# Nanobody mutations against a bacterial YdhG-like protein

The target is a bacterial YdhG-like domain-containing protein.

Target sequence: MTELLATLDHPHKAGIERLRALILGLDRRITEAIKWNAPSFRLDDHFATFRLYPPKNIQLILHTGATAKSNTRAFAIDDPEGLLAWPASDRCVLTLASAEELASHEAAVLGIVRQWIAQL

Starting nanobody, numbered sequentially rather than by an antibody scheme: QVQLQESGGGLVQAGGSLRLSCVASGRTESIDLNVWFRQAPGKERKFVAAIEEKETYYAESVKGRFTISRDNAKNTVHLQMNSLKPEDTAVYYCHSLDVDFYDGYWGKGTQVTVSS

This is the structural model for those sequences.
Amino acid sequence: MTELLATLDHPHKAGIERLRALILGLDRRITEAIKWNAPSFRLDDHFATFRLYPPKNIQLILHTGATAKSNTRAFAIDDPEGLLAWPASDRCVLTLASAEELASHEAAVLGIVRQWIAQL
Amino acid sequence: QVQLQESGGGLVQAGGSLRLSCVASGRTESIDLNVWFRQAPGKERKFVAAIEEKETYYAESVKGRFTISRDNAKNTVHLQMNSLKPEDTAVYYCHSLDVDFYDGYWGKGTQVTVSS
């Protein structure tokens, strides 16, 4: 993990590192691993994975695991700032344009991730 | 299902050029992002270049030397590599995915070796 981040050539690297730190701080049980050549976070299974490419912004995919689940759950996430896009009922993409935007929306971002974790 | 096949690797002297190709076959209509990665021995796989529709992106280490392009008629993505350096030596991988999916498709890789 640290070597991947240390060698990462991404214009929003600082924002990615900050968001990683914020997520790890939410719960001591959260562990991290590399998935799809990107930082990914686990409780029982993977629930959040960075999408690093194309390297134009900061994107975090919230999902239900590395393997397909047979039961599609409806997630109910309060997103008053409109940070999420929903390609599926159990998968969303959190997008931030920059580290500056992350800093401006830190509480909202953490609130989204907490709600996601609570509904896993 | 999508299958990716890289070609065009080989041995070249420093300062030389190579052109890599990645041909996609199968159900390619949902692919909107194509990426080249490279992996030197004992290192993590590193981003080289990406193309999404009309937008291109490059790692700082290759800007001005490498050019990514797409031939939609042939479902082929190219990486033109000019002014090659020994540090460009790696296995180069083609990668394709839909932006909203966390699963993607990888080629088997093609070796590029740049001698000094």

All structures and binding outcomes here are computed predictions, not measurements.

## The target's Y53–K56 loop and the binder's CDR3

Round 1. Do L33F and Y57L together improve predicted binding over the starting design, our first reference?

Result: No, they make it far worse. In the reference, L33 in the binder's CDR1 rests against target Y53 and P54, while Y57 in CDR2 lies along target P54, P55 and K56. The variant cannot be placed reliably, and this round cannot separate the two mutations.

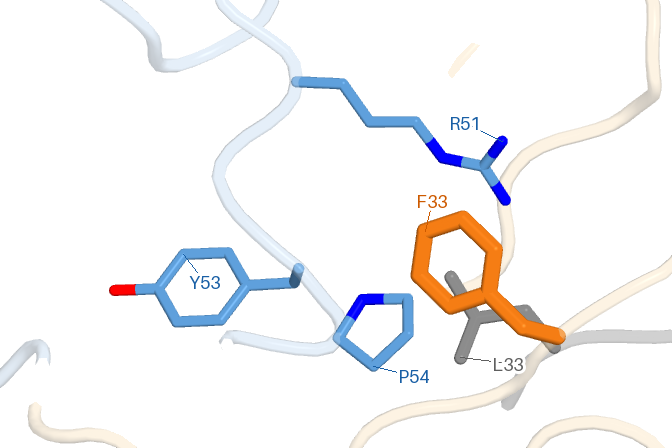
L33F beside target R51, Y53 and P54, with the old side chain gray, the new one orange and target residues blue. Dashes in these pictures mark polar contacts in a single prediction; only those that persist from model to model count as bonds in the text.

Round 2. Would the CDR3 variant F101A be predicted to bind more weakly than the reference, or more strongly?

Result: Probably neither. F101 only grazes target R51, I61 and R91, and alanine still brushes R51. The ring appears dispensable.

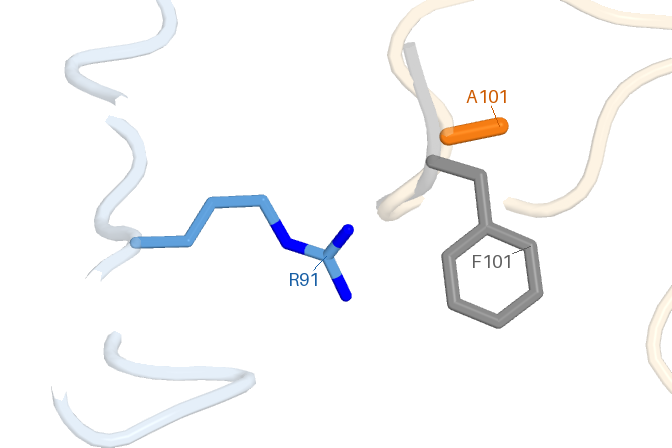
F101A near target R91.

Round 3. How is predicted binding affected by Y57E?

Result: Negatively. The model finds no convincing placement for this variant. Flat aromatic rings pack well against prolines, and glutamate probably cannot replace that surface, even with the target's positive K56 nearby.

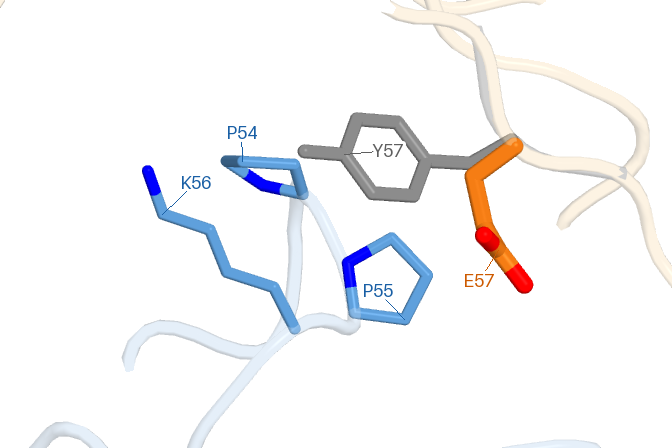
Y57E laid onto the reference pose, with target P54, P55 and K56.

Round 4. Can the V99I variant out-bind the reference in the model?

Result: No, it ties. Neither side chain at this CDR3 position keeps a consistent hold on the target, so the extra carbon has little to act on.

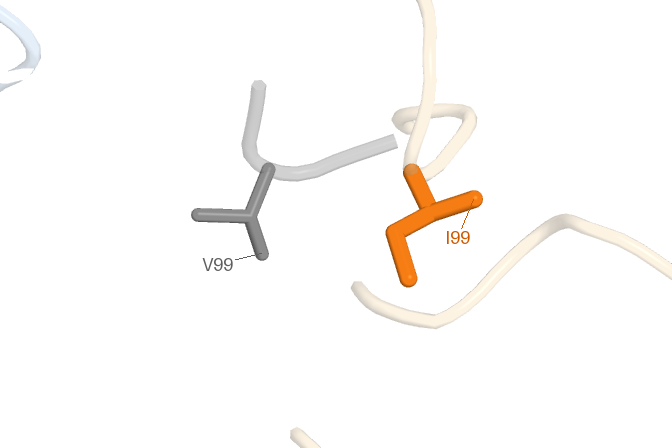
V99I with the old binder laid onto the new pose and no target residue close enough to draw.

Round 5. Does Y57R gain or lose predicted affinity?

Result: It loses a great deal. Tyrosine's packing along the target's P54–K56 stretch gives way to an uncertain pose. Arginine might repel K56, but glutamate also does poorly, so the missing ring is the simpler explanation.

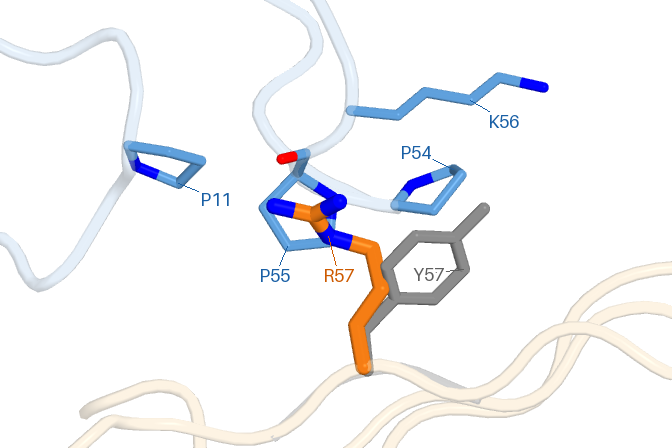
Y57R laid onto the reference pose, with target P11, P54, P55 and K56.

## The patch around target W36

Round 6. Does Y102L, in CDR3, improve predicted binding?

Result: Yes. Tyrosine packs against target W36 and R91 and makes a backbone hydrogen bond to W36. Leucine gives up that bond but stays against W36 and reaches I61 and H63 on the target's strands. A branched, nonpolar side chain seems to fit this patch better. Y102L joins the reference.

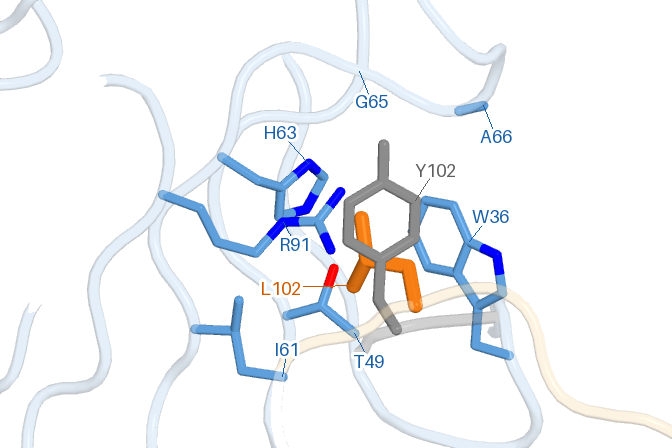
Y102L among target W36, I61, H63 and R91.

Round 7. Would L102T be predicted to bind more weakly or more strongly?

Result: Much more weakly, most likely. Leucine's contacts with target W36, I61 and H63 disappear, and the binder's framework residue W106 also leaves target N37. Threonine is probably too short and polar to fill the site.

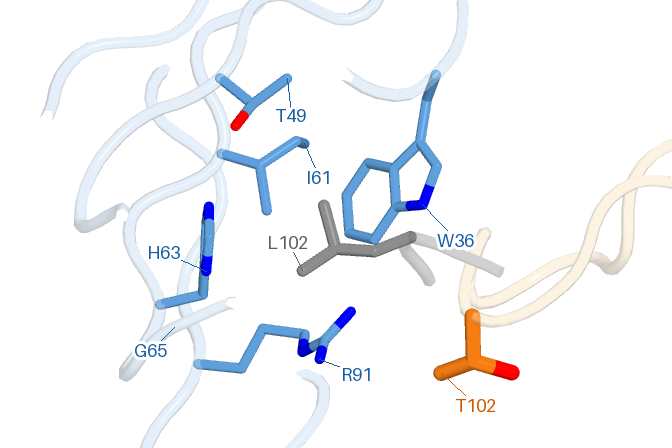
L102T among target W36, I61, H63 and R91.

## The target's R51–K56 stretch

Round 8. How is predicted binding affected by Y57R with V99A?

Result: Very negatively. In this reference, Y57 covers target P54–K56 and V99 just brushes target R51, but the variant has no dependable pose. Y57R was already very damaging alone, so it is the likelier cause.

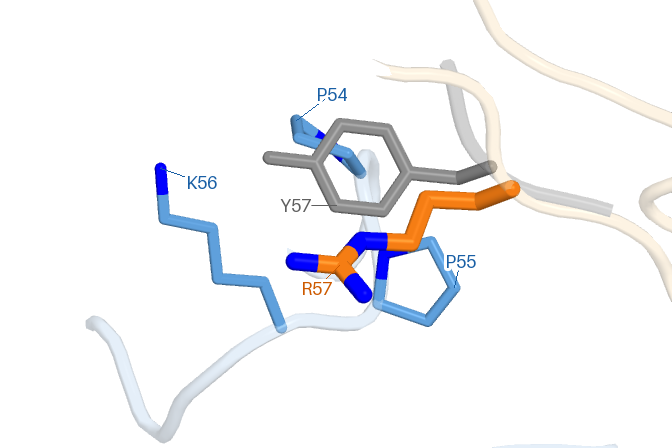
Y57R beside target P54, P55 and K56.

Round 9. Can Y57S out-bind the reference in the model?

Result: No, it falls far short. Serine touches target P55 but loses P54 and K56. Binder A50 picks up a contact with P54, which apparently cannot make up for the ring.

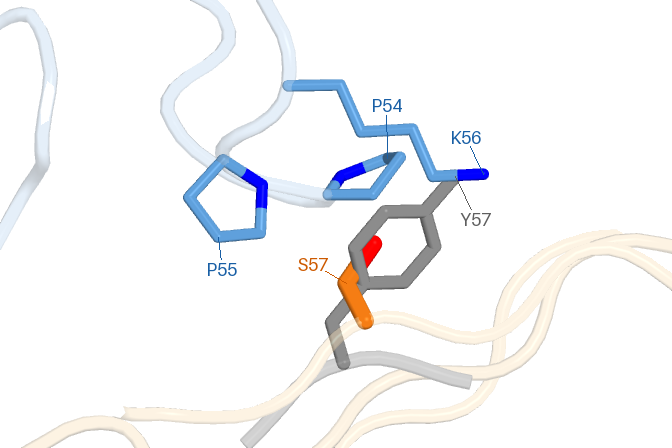
Y57S beside target P54, P55 and K56.

Round 10. Does the CDR3 pair L97M and F101T gain or lose predicted affinity?

Result: It loses affinity. Methionine drops L97's faint contact with target R51, while threonine grazes target R91 but no longer I61. Such marginal changes do not explain the decline, and neither mutation is isolated.

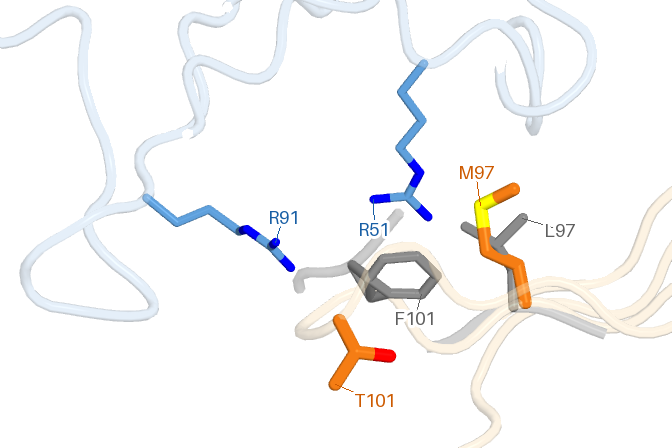
F101T and L97M near target R51 and R91.

Round 11. Does L33F alone improve predicted binding?

Result: No, it makes it far worse. Phenylalanine keeps leucine's contacts with target Y53 and P54 and even adds R51. Touching more of the target does not guarantee a better fit, and the bulky ring may crowd this loop.

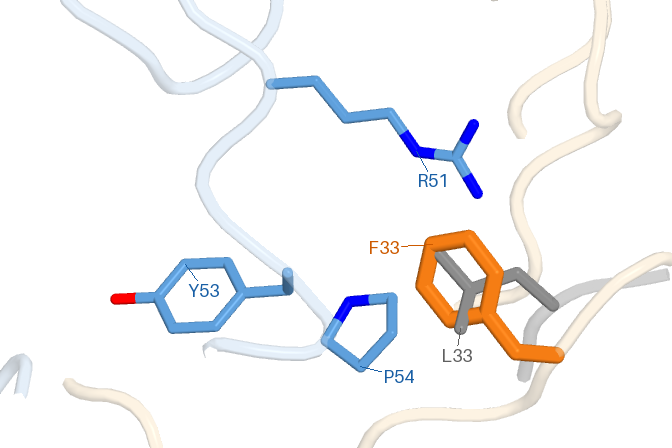
L33F against target R51, Y53 and P54.

Round 12. Would Y57N be predicted to bind more weakly or more strongly?

Result: Far more weakly, most likely. With asparagine replacing the ring that covers target P54–K56, the binder's position becomes uncertain. A small neutral amide seems no substitute either.

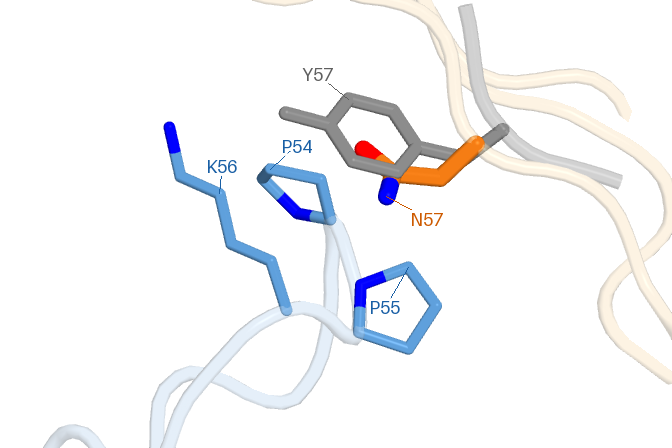
Y57N beside target P54, P55 and K56.

Round 13. How is predicted binding affected by E52Q with F101A?

Result: Positively. In CDR2, glutamine keeps E52's packing against target P54 but loses its salt bridge to K56, while A101 remains peripheral. F101A was neutral on the earlier reference, which points toward E52Q, although that mutation is never tested alone. The contacts do not explain the gain; perhaps a neutral side chain is cheaper to strip of water beside the proline. Both mutations join the reference.

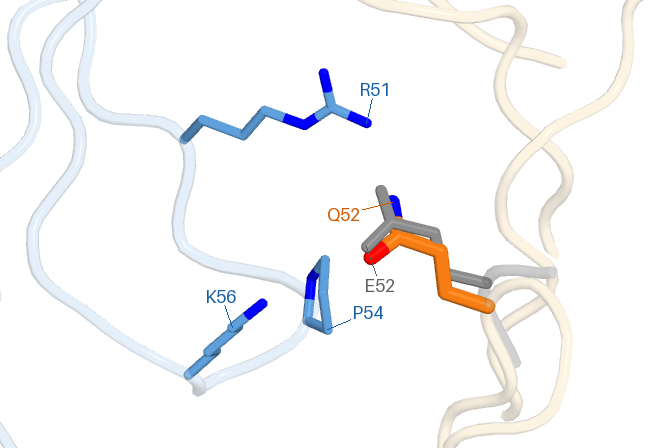
E52Q beside target R51, P54 and K56.

## CDR3 along the target's strands

Round 14. Can T56P with L102I out-bind the reference in the model?

Result: No, it ties. Binder position 56, in CDR2, makes no lasting contact as either residue. L102 now touches target W36, T49, I61, H63 and R91, and isoleucine keeps all but T49, consistent with a site that accepts similar nonpolar shapes.

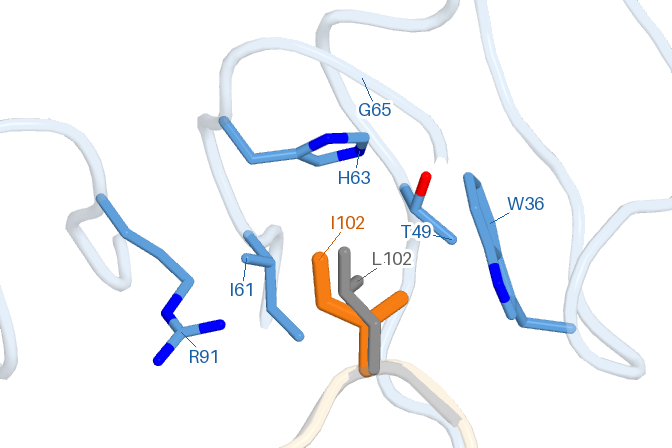
L102I among target W36, T49, I61, H63 and R91.

Round 15. Does D100Y gain or lose predicted affinity?

Result: Neither; it is conserved. Both residues rest against target P87 and hydrogen-bond to target R91 through the backbone, which may explain why such different side chains are tolerated. Tyrosine also reaches target V93, with no evident benefit.

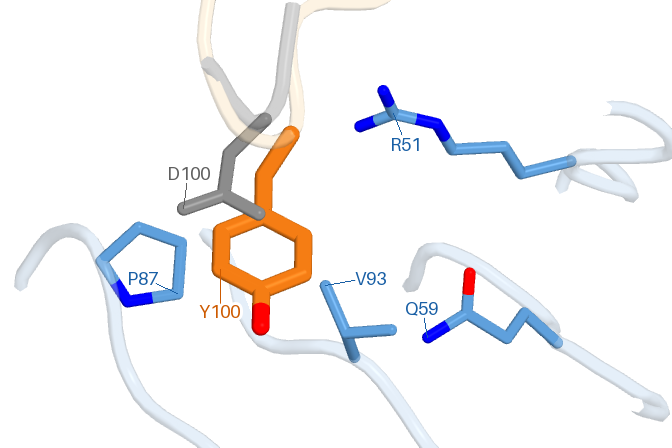
D100Y near target R51, Q59, P87 and V93.

## Around target P54

Round 16. Does L33V improve predicted binding?

Result: Yes. Valine keeps target P54 and lets go of Y53, while other binder residues engage: D32 forms a salt bridge with target R51, A50 meets P54, and L97 meets Y53. The smaller side chain may let the surfaces settle closer, which also fits phenylalanine's poor showing. L33V joins the reference.

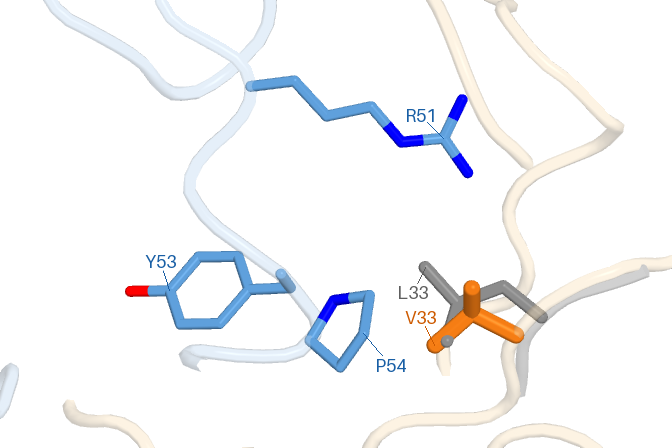
L33V beside target R51, Y53 and P54.

Round 17. Would Y57D be predicted to bind more weakly or more strongly?

Result: Much more weakly, most likely. Of tyrosine's partners, aspartate keeps only target P55. Binder Q52 gains a hydrogen bond to target K56, and D100 gains packing and a salt bridge with R91. But binder E44, L97 and W106 lose their packing against target E3, Y53 and N37, respectively, suggesting that the whole interface shifts.

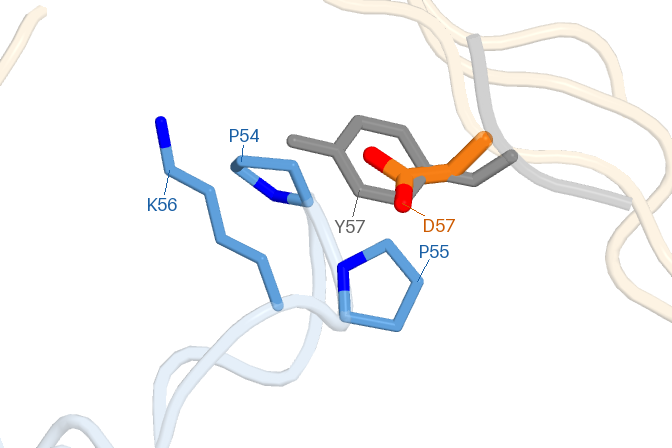
Y57D beside target P54, P55 and K56.

Round 18. How is predicted binding affected by Y57F?

Result: It isn't, really. Phenylalanine covers target P54, P55 and K56 as tyrosine does, although binder E44 slips away from target E3. The hydroxyl appears unnecessary as long as the ring remains.

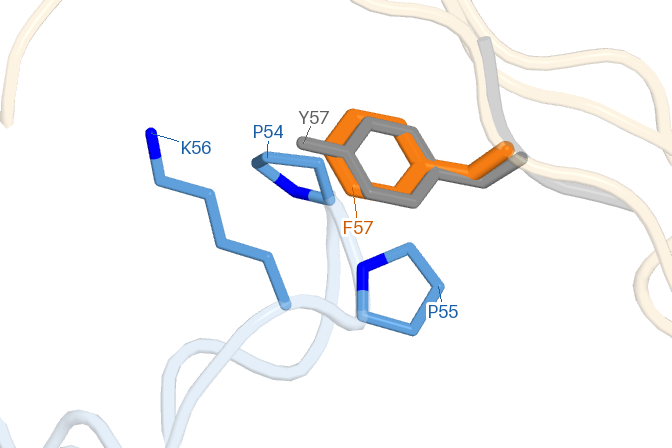
Y57F against target P54, P55 and K56.

Round 19. Can Y57I out-bind the reference in the model?

Result: No, it falls far short. Isoleucine still touches target P54, P55 and K56, and new hydrogen bonds link binder Q52 to target K56 and binder D103 to target W36. The contacts alone do not explain the loss, but the series suggests that this position needs a flat aromatic face as well as nonpolar character.

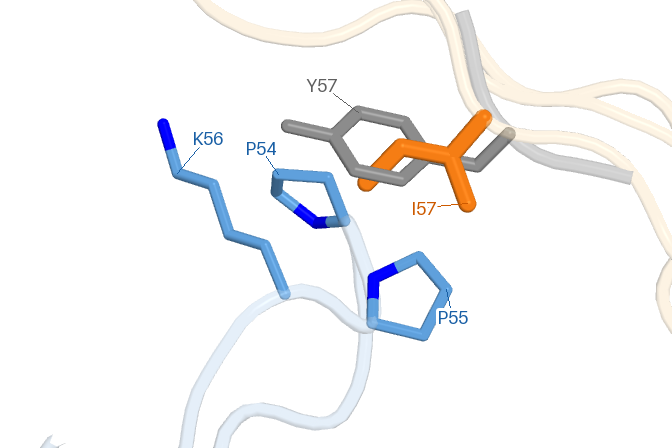
Y57I against target P54, P55 and K56.

## What this target wants from a binder

The best design carries L33V, E52Q, F101A and Y102L. It is predicted to bind far better than the start, with a confidently modelled interface.

Final sequence: QVQLQESGGGLVQAGGSLRLSCVASGRTESIDVNVWFRQAPGKERKFVAAIQEKETYYAESVKGRFTISRDNAKNTVHLQMNSLKPEDTAVYYCHSLDVDALDGYWGKGTQVTVSS

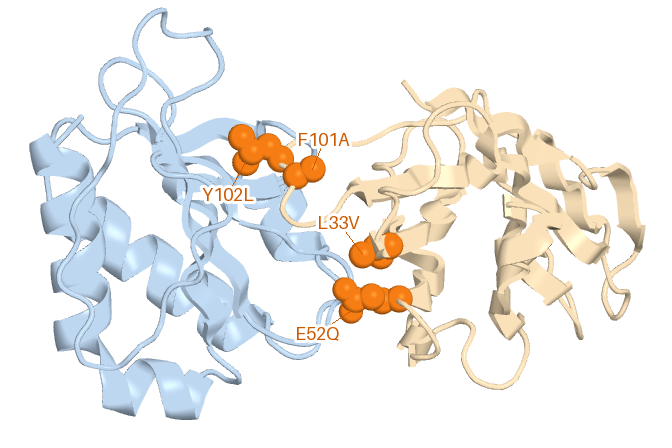
The final complex, with the target pale blue, the binder pale orange and the side chains that differ from the start as orange spheres.

The predictions favor a binder that grips two patches. At the target's Y53–K56 loop, they call for an aromatic ring at binder position 57, either tyrosine or phenylalanine. Beside it, they favor a compact valine at 33 and, less certainly, a neutral glutamine at 52. Binder framework residues F37 and F47 also pack against this loop, and D32 pairs with target R51, though none of the three is varied here.

At the patch formed by target W36, I61 and H63, the predictions favor leucine at binder position 102, with isoleucine apparently acceptable too. Binder positions 56, 99, 100 and 101 tolerate some substitutions without a clear gain of their own.

The changes to avoid are a nonaromatic residue at binder position 57, a bulky ring at 33 and a short polar side chain at 102. In these models, extra contacts elsewhere do not compensate for a poor fit at those positions.